# Reading an antibody interface on a viral DNA polymerase I

## The starting design

The starting design is an antibody Fv that sits against a mostly helical face of a viral DNA polymerase I sequence, possibly a single domain of the protein.

Target: MTIQTNVLNLTENEKKSGFQILETLEKGHFRDTLEDAINGGKMSDAERQTLRCVLNNIADTQPSLFKVHNDFIFALMVFSGI

Starting design: VH: QVQLQESGPGLVKPSETLSLTCTVSGFSVSGDLWHWVRQAPGKGLEWLGVITSSGRTYYNTPFTSRLTISVDTSKNQFSLKLSSVTAADTAVYYCARMEGLYLDHWGQGTLVTVSS VL: EIVLTQSPDFQSVTPKEKVTITCRASQSVLSFLHWYQQKPDQSPKLLIKHAKKLESGIPSRFSGSGSGTDFTLTINSLEAEDAATYYCQQSNYFPLTFGQGTKLEIK

A model of the two together, with the target as the first chain:
């Protein structure tokens, strides 16, 4: 089986972190895209760019989440870098 | 409060494996992300790789075939092995903690010389 | 991979003056740009995180600005202890990369 590079592959602990971050986001495109990614959705290049905007928003508005959710944040950073 | 200290042999022969250990105090090694960075004499900083608290590793592209980063939670340590070394691997090696996608704590560094 | 280009490579500066160091990224790193200070024979020390946020314990004469591709580290009223090499580092793209460094010396 080939691991798909357009899917964010998370451990169970990383998924928990991802859902905790998700609950802090306002309803909208950023949240929907992140939820799809956490749930194993295939991500286009445009959706990966949306995930980068999510990271920047969190860094600006909720930087404490970076401390609590380091593993998930780093996995998302690696995945969203094309 | 968080302190990191590199240890290991300062001299390694060409073609052999460079092996270093970072001992962490003031924080659990299983609670954060742990990086290796090196600096050749008189040169800039070069990122080598990271091990996550879940045991995932990510390596900088030139090192994917030679680098292994591992963690020993019972000793609160993480380690670096770099195989098939040459003189180009002579550098000061730093371990570092990552928080918020930046490296907030660094060890003091250890010089490793690759020489016959 | 993202190339970070710092300017200048080297600067000799009079105490009490303002110093500006720039970092230009080869593509946008948003605000994921961090600054480190490295004094001779010492490890790097984090100064500025996320482009603008001063790390705890760092003197207020240090500040950062910028986003996207163009970033600046500023030292207001330079002190003798600020003689060091300064590095920018981005964490928006894998792999993590550093600028080539800017060495400051005191006249």

All structures and binding changes here are computed predictions, not measurements. Numbering runs sequentially along each chain. Antibody residues are marked VH or VL, and unmarked residues belong to the target.

VH covers a hydrophobic patch: VH Leu101 lies against Phe66, Ile73, Phe74 and Met77, while VH Leu33, VH Val50, VH Tyr58 and VH Met98 gather around Phe74. Nearby, the backbones of VH Met98 and VH Gly100 hydrogen-bond to Asn70. VL covers the stretch from Arg52 to Ala59, with VL Phe32 resting on Leu55, Asn56, Ala59 and Phe66.

Each design is built from and compared with the reference, the best design so far.

## VH Y102E + VL S31Y

VH Y102E + VL S31Y underperforms the starting design in silico. Beforehand, VL Ser31 hydrogen-bonds to Asn56 and VH Tyr102 makes no consistent target contact. The new design cannot be placed reliably on the target, so contacts cannot explain the loss.

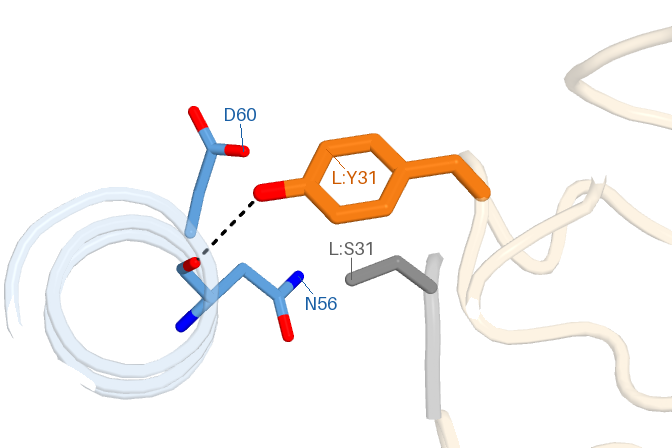
VL S31Y beside Asn56 and Asp60, with the old side chain gray, the new one orange and target residues blue. Each close-up shows one of several predicted models, with close polar atoms joined by dashes; a bond that most other predictions lack is treated as absent in the text.

## VL N92S + VL Y93V

VL N92S + VL Y93V is predicted to stabilize the complex and becomes the reference. VL Ser92 still hydrogen-bonds to Arg52, although the backbone bond is gone, and VL Val93 meets Arg52 and Gly81 as the tyrosine did.

Across the interface, VH Thr52 gains contacts with Asp71 and Phe74, while VH Asp32 loses its bond to Asn70. The smaller side chains may let the Fv settle differently, but neither can be credited alone.

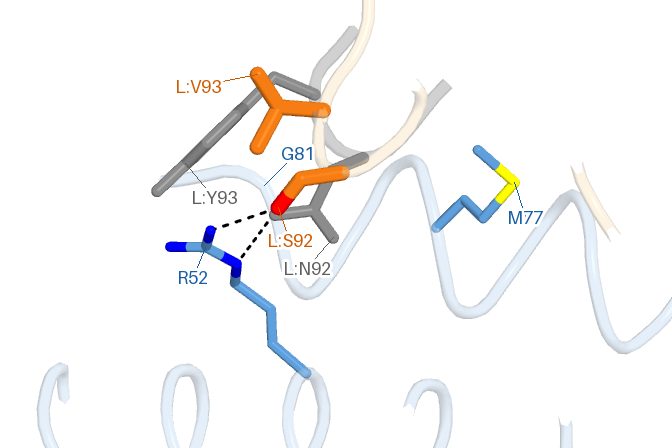
VL N92S + VL Y93V with target Arg52, Met77 and Gly81.

## VH L33Q + VL F32I

With VH L33Q + VL F32I, predicted affinity is about unchanged, and the reference stays. VH Leu33 only grazes Asn70 in this reference, whereas glutamine hydrogen-bonds to Asp71 and the Asn70 backbone and touches Phe74. Meanwhile, VL Ile32 keeps little of the phenylalanine's contact with Leu55 and Asn56. A gain and a loss may be cancelling.

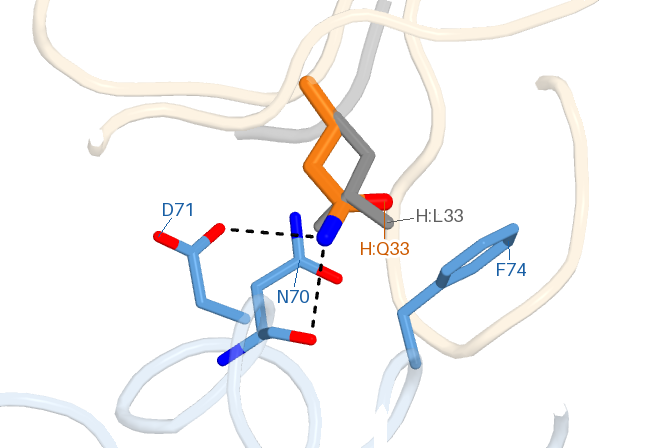
VH L33Q near target Asn70, Asp71 and Phe74, with the old binder overlaid on the new pose.

## VH R97Y + VL F94L

Predicted affinity is far higher with VH R97Y + VL F94L, and both substitutions carry forward. VH Arg97 holds a positive charge close to Lys67, while the neutral tyrosine just brushes Asn70. VL Leu94 keeps the phenylalanine's partners, Phe74, Met77 and Val78.

Relief of charge repulsion is a plausible reason, though leucine may also fit better. The pose shifts as well, restoring the VH Asp32 bond to Asn70 and the VH Val50 contact with Phe74.

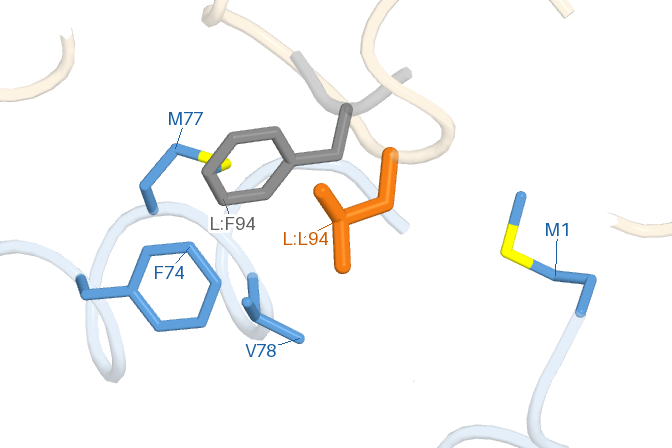
VL F94L with target Phe74, Met77 and Val78.

## VL S31R + VL S92M

VL S31R + VL S92M outperforms the reference in silico and replaces it. Where VL Ser31 bonds only to Asn56, arginine extends that hydrogen bonding, lies along Ala59 and forms a salt bridge with Asp60. VL Met92 rests against Arg52, which the serine only skims in the preceding pose. Both longer side chains reach more of the target, so either could contribute.

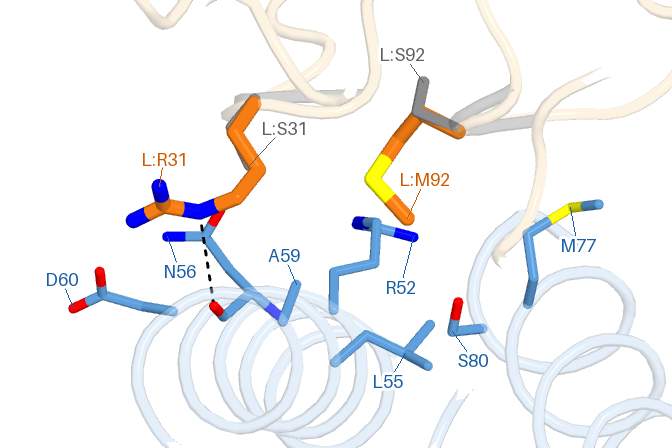
VL S31R + VL S92M with target residues including Arg52, Asn56, Ala59 and Asp60.

## VH G100W + VL L96V

VH G100W + VL L96V is expected to hurt binding and is set aside. Tryptophan spreads over Pro63, Ser64, Phe66 and Lys67, but the backbone bond from VH Gly100 to Asn70 disappears. VL Val96 also loses the leucine's faint contact with Met77. Glycine allows backbone shapes that other residues resist, which may matter more here than added surface.

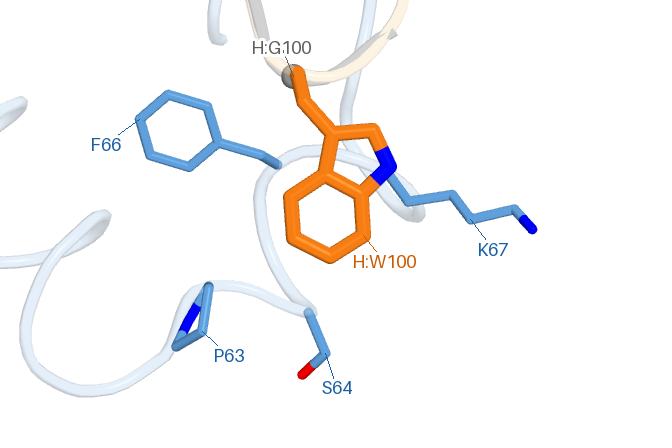
VH G100W with target Pro63, Ser64, Phe66 and Lys67.

## VH Y58F + VL S91T

VH Y58F + VL S91T makes little difference in silico and is not kept. Either ring at VH 58 contacts Phe74 and Val78, suggesting that the hydroxyl is dispensable. At VL 91, serine and threonine alike make only marginal contact with Met77.

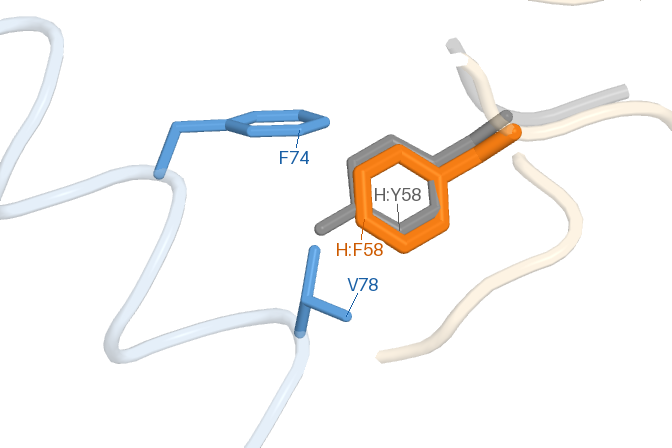
VH Y58F beside target Phe74 and Val78.

## VH L33Y + VH S53K

Predicted affinity is lower for VH L33Y + VH S53K, so the reference holds. VH Tyr33 retains the leucine's contacts with Asn70 and Phe74 and adds a bond to the Asp71 backbone. VH Lys53, however, gives up the serine's hydrogen bond to Asp71 and finds no lasting partner. An opposite charge nearby does not guarantee a salt bridge, and the short serine may suit this geometry better.

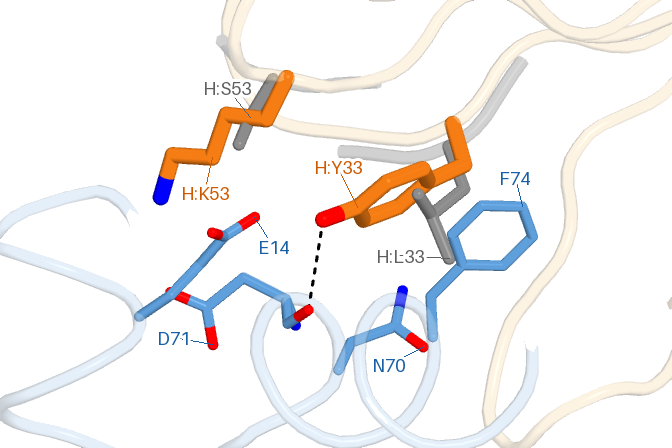
VH L33Y + VH S53K with target Glu14, Asn70, Asp71 and Phe74.

## VH G100M + VH L101Y

VH G100M + VH L101Y is predicted to destabilize the complex greatly and is dropped. VH Tyr101 touches the same hydrophobic residues as leucine, and VH Met100 reaches Pro63. Yet the backbones at VH 98 and VH 100 both lose their bonds to Asn70. The added bulk probably displaces the loop from that residue.

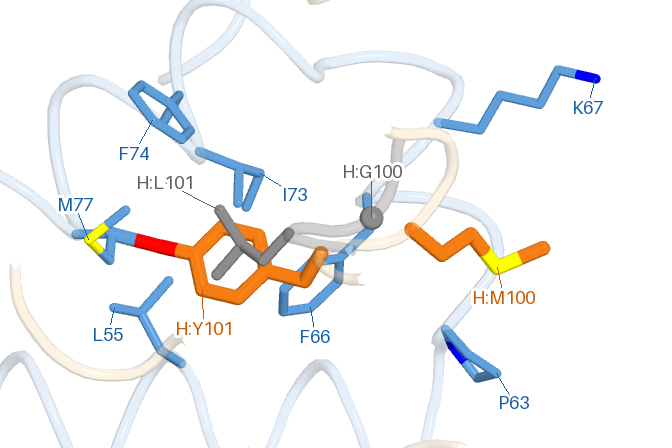
VH G100M + VH L101Y with target residues including Pro63, Phe66, Ile73, Phe74 and Met77.

## VH E99Q + VL F32W

VH E99Q + VL F32W underperforms by a wide margin in silico, leaving the reference in place. The direct contacts do not explain it, since both positions keep their partners. Nearby, VL Leu30 and the VL Arg31 backbone lose contacts with Asn56, so the larger ring may crowd its neighbours. Removing the negative charge at VH 99 could also weaken attraction to Lys67.

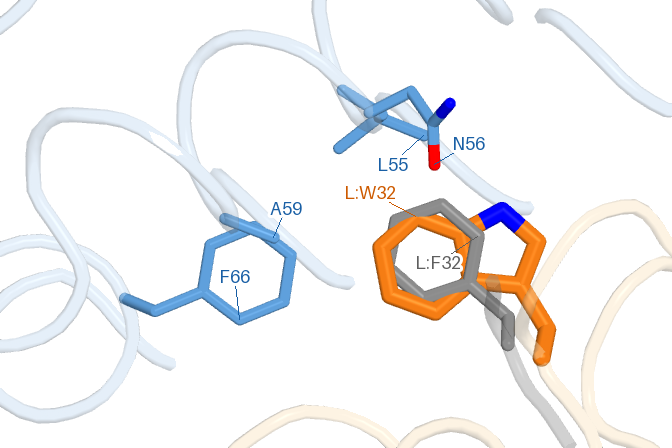
VL F32W with target Leu55, Asn56, Ala59 and Phe66.

## VH L101F + VL H50M

For VH L101F + VL H50M, predicted affinity is much lower, and neither substitution is retained. VH Phe101 leaves Phe74 and Met77 for Leu55 and Ala59, while VL Met50 contacts Ala59 instead of the histidine's partner, Phe66. The VH backbone bonds to Asn70 vanish again, consistent with an aromatic ring at VH 101 disturbing the loop.

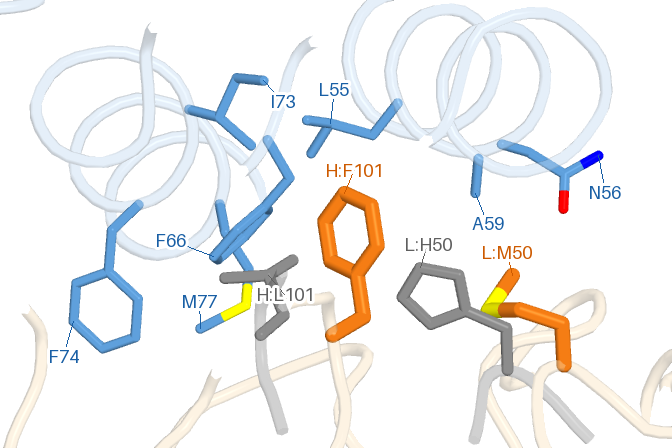
VH L101F + VL H50M with target residues including Leu55, Ala59, Phe66, Phe74 and Met77.

## VH L33V + VL L30I

VH L33V + VL L30I is predicted to destabilize the complex, so both leucines stay. The shorter VH Val33 keeps Phe74 but no longer reaches Asn70. VL Ile30 still meets Arg52 and Asn56, yet neighbouring VL Arg31 loses its Ala59 contact and some bonding to Asn56. Both new side chains branch close to the backbone, which may fit these sites less well.

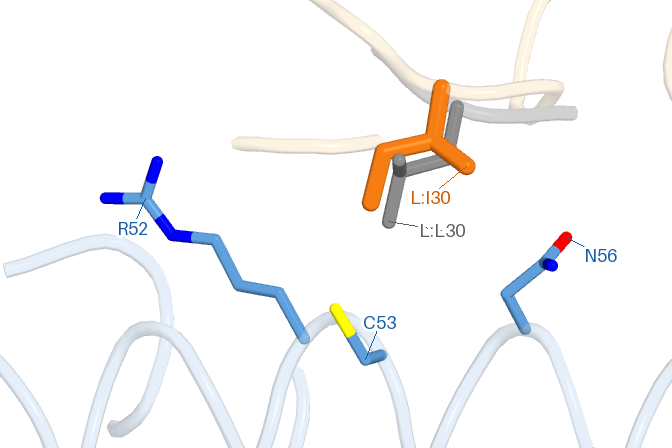
VL L30I beside target Arg52, Cys53 and Asn56.

## VH V50Q + VL F32G

VH V50Q + VL F32G is expected to hurt binding severely and goes no further. Glycine removes the ring that covers Leu55, Asn56, Ala59 and Phe66, leaving a glancing contact with Asn56. VH Gln50 still meets Phe74 but is more polar than valine. The pose shifts, and VH Asp32 and VH Ser53 lose their bonds to Asn70 and Asp71. Poorer hydrophobic packing is a likely cause.

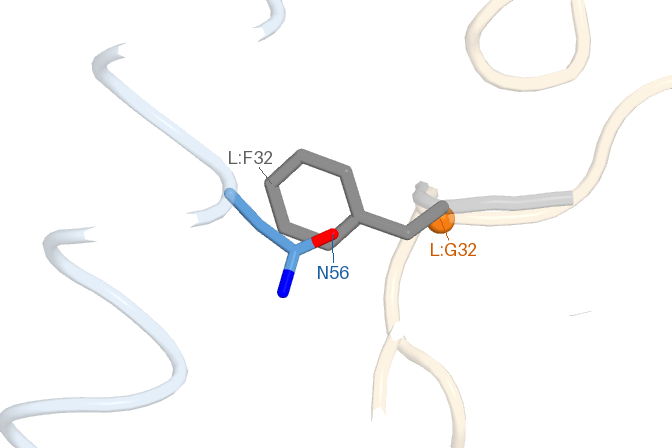
VL F32G near target Asn56, with the old binder overlaid on the new pose.

## VH G31A + VH D32E

VH G31A + VH D32E comes out about level in silico, so the reference stands. VH Ala31, like glycine, hardly reaches Asp71. VH Glu32 keeps the hydrogen bond to Asn70 and avoids the aspartate's close approach to negatively charged Asp71, suggesting that this particular repulsion costs little.

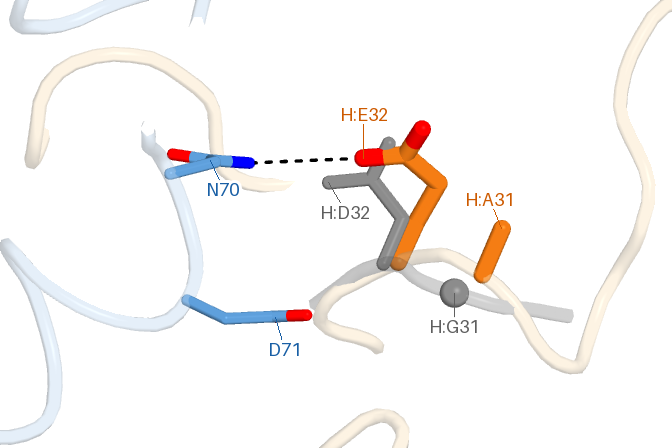
VH G31A + VH D32E with target Asn70 and Asp71.

## VL R31S + VL M92V

VL R31S + VL M92V lowers predicted affinity and is not adopted. VL Ser31 still bonds to Asn56 but lacks the arginine's Ala59 contact and Asp60 salt bridge. VL Val92 touches Arg52 as methionine does. The contacts point toward the lost arginine, although the paired change prevents a firm assignment.

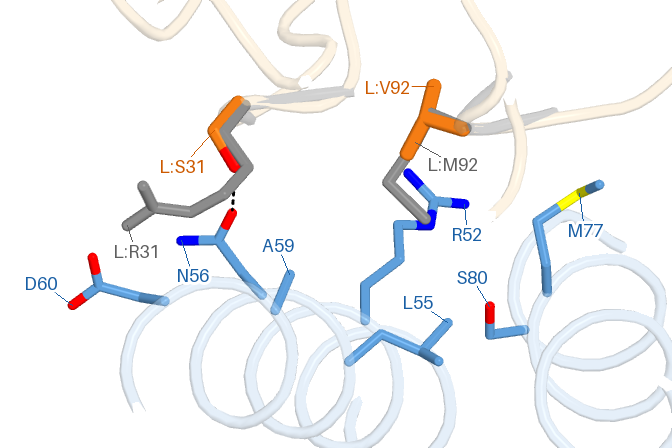
VL R31S + VL M92V with target residues including Arg52, Asn56, Ala59 and Asp60.

## The highest-ranked design

The best design of the series differs from the start by VH R97Y + VL S31R + VL N92M + VL Y93V + VL F94L. Its predicted affinity is far higher, and its interface is modelled with confidence.

Sequence: VH: QVQLQESGPGLVKPSETLSLTCTVSGFSVSGDLWHWVRQAPGKGLEWLGVITSSGRTYYNTPFTSRLTISVDTSKNQFSLKLSSVTAADTAVYYCAYMEGLYLDHWGQGTLVTVSS VL: EIVLTQSPDFQSVTPKEKVTITCRASQSVLRFLHWYQQKPDQSPKLLIKHAKKLESGIPSRFSGSGSGTDFTLTINSLEAEDAATYYCQQSMVLPLTFGQGTKLEIK

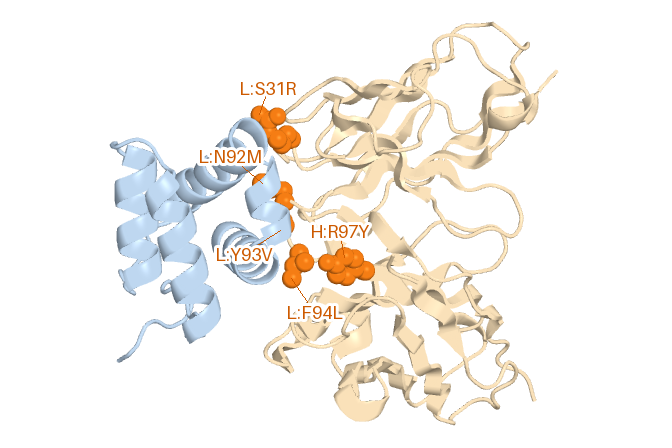
The whole complex, with the target pale blue, the binder pale orange and side chains that differ from the start as orange spheres.

## What this target wants from a binder

Because the substitutions come in pairs, preferences at single positions are inferences. At the centre, the predictions favor well-fitted hydrophobic side chains over Phe66, Ile73, Phe74, Met77 and Val78: leucine at VH 101 and VL 94, valine at VH 50 and an aromatic ring at VH 58. They also favor VH Leu33 and VL Phe32, although glutamine and isoleucine, respectively, are tolerated together.

Around that centre, they favor VH Gly100 with the loop's backbone bonds to Asn70 intact, VH Ser53 bonding to Asp71, and VL Arg31 engaging Asn56 and Asp60. VL Leu30 and VL Met92 supply nonpolar contact with Arg52. Near Lys67, the preferred arrangement is a neutral residue at VH 97 and glutamate at VH 99.

The predictions argue against positive charge close to Lys67, bulk at VH 100, aromatic rings at VH 101, and either enlarging or removing the VL 32 side chain. Designs that add surface contact at the expense of the backbone bonds to Asn70 consistently rank lower.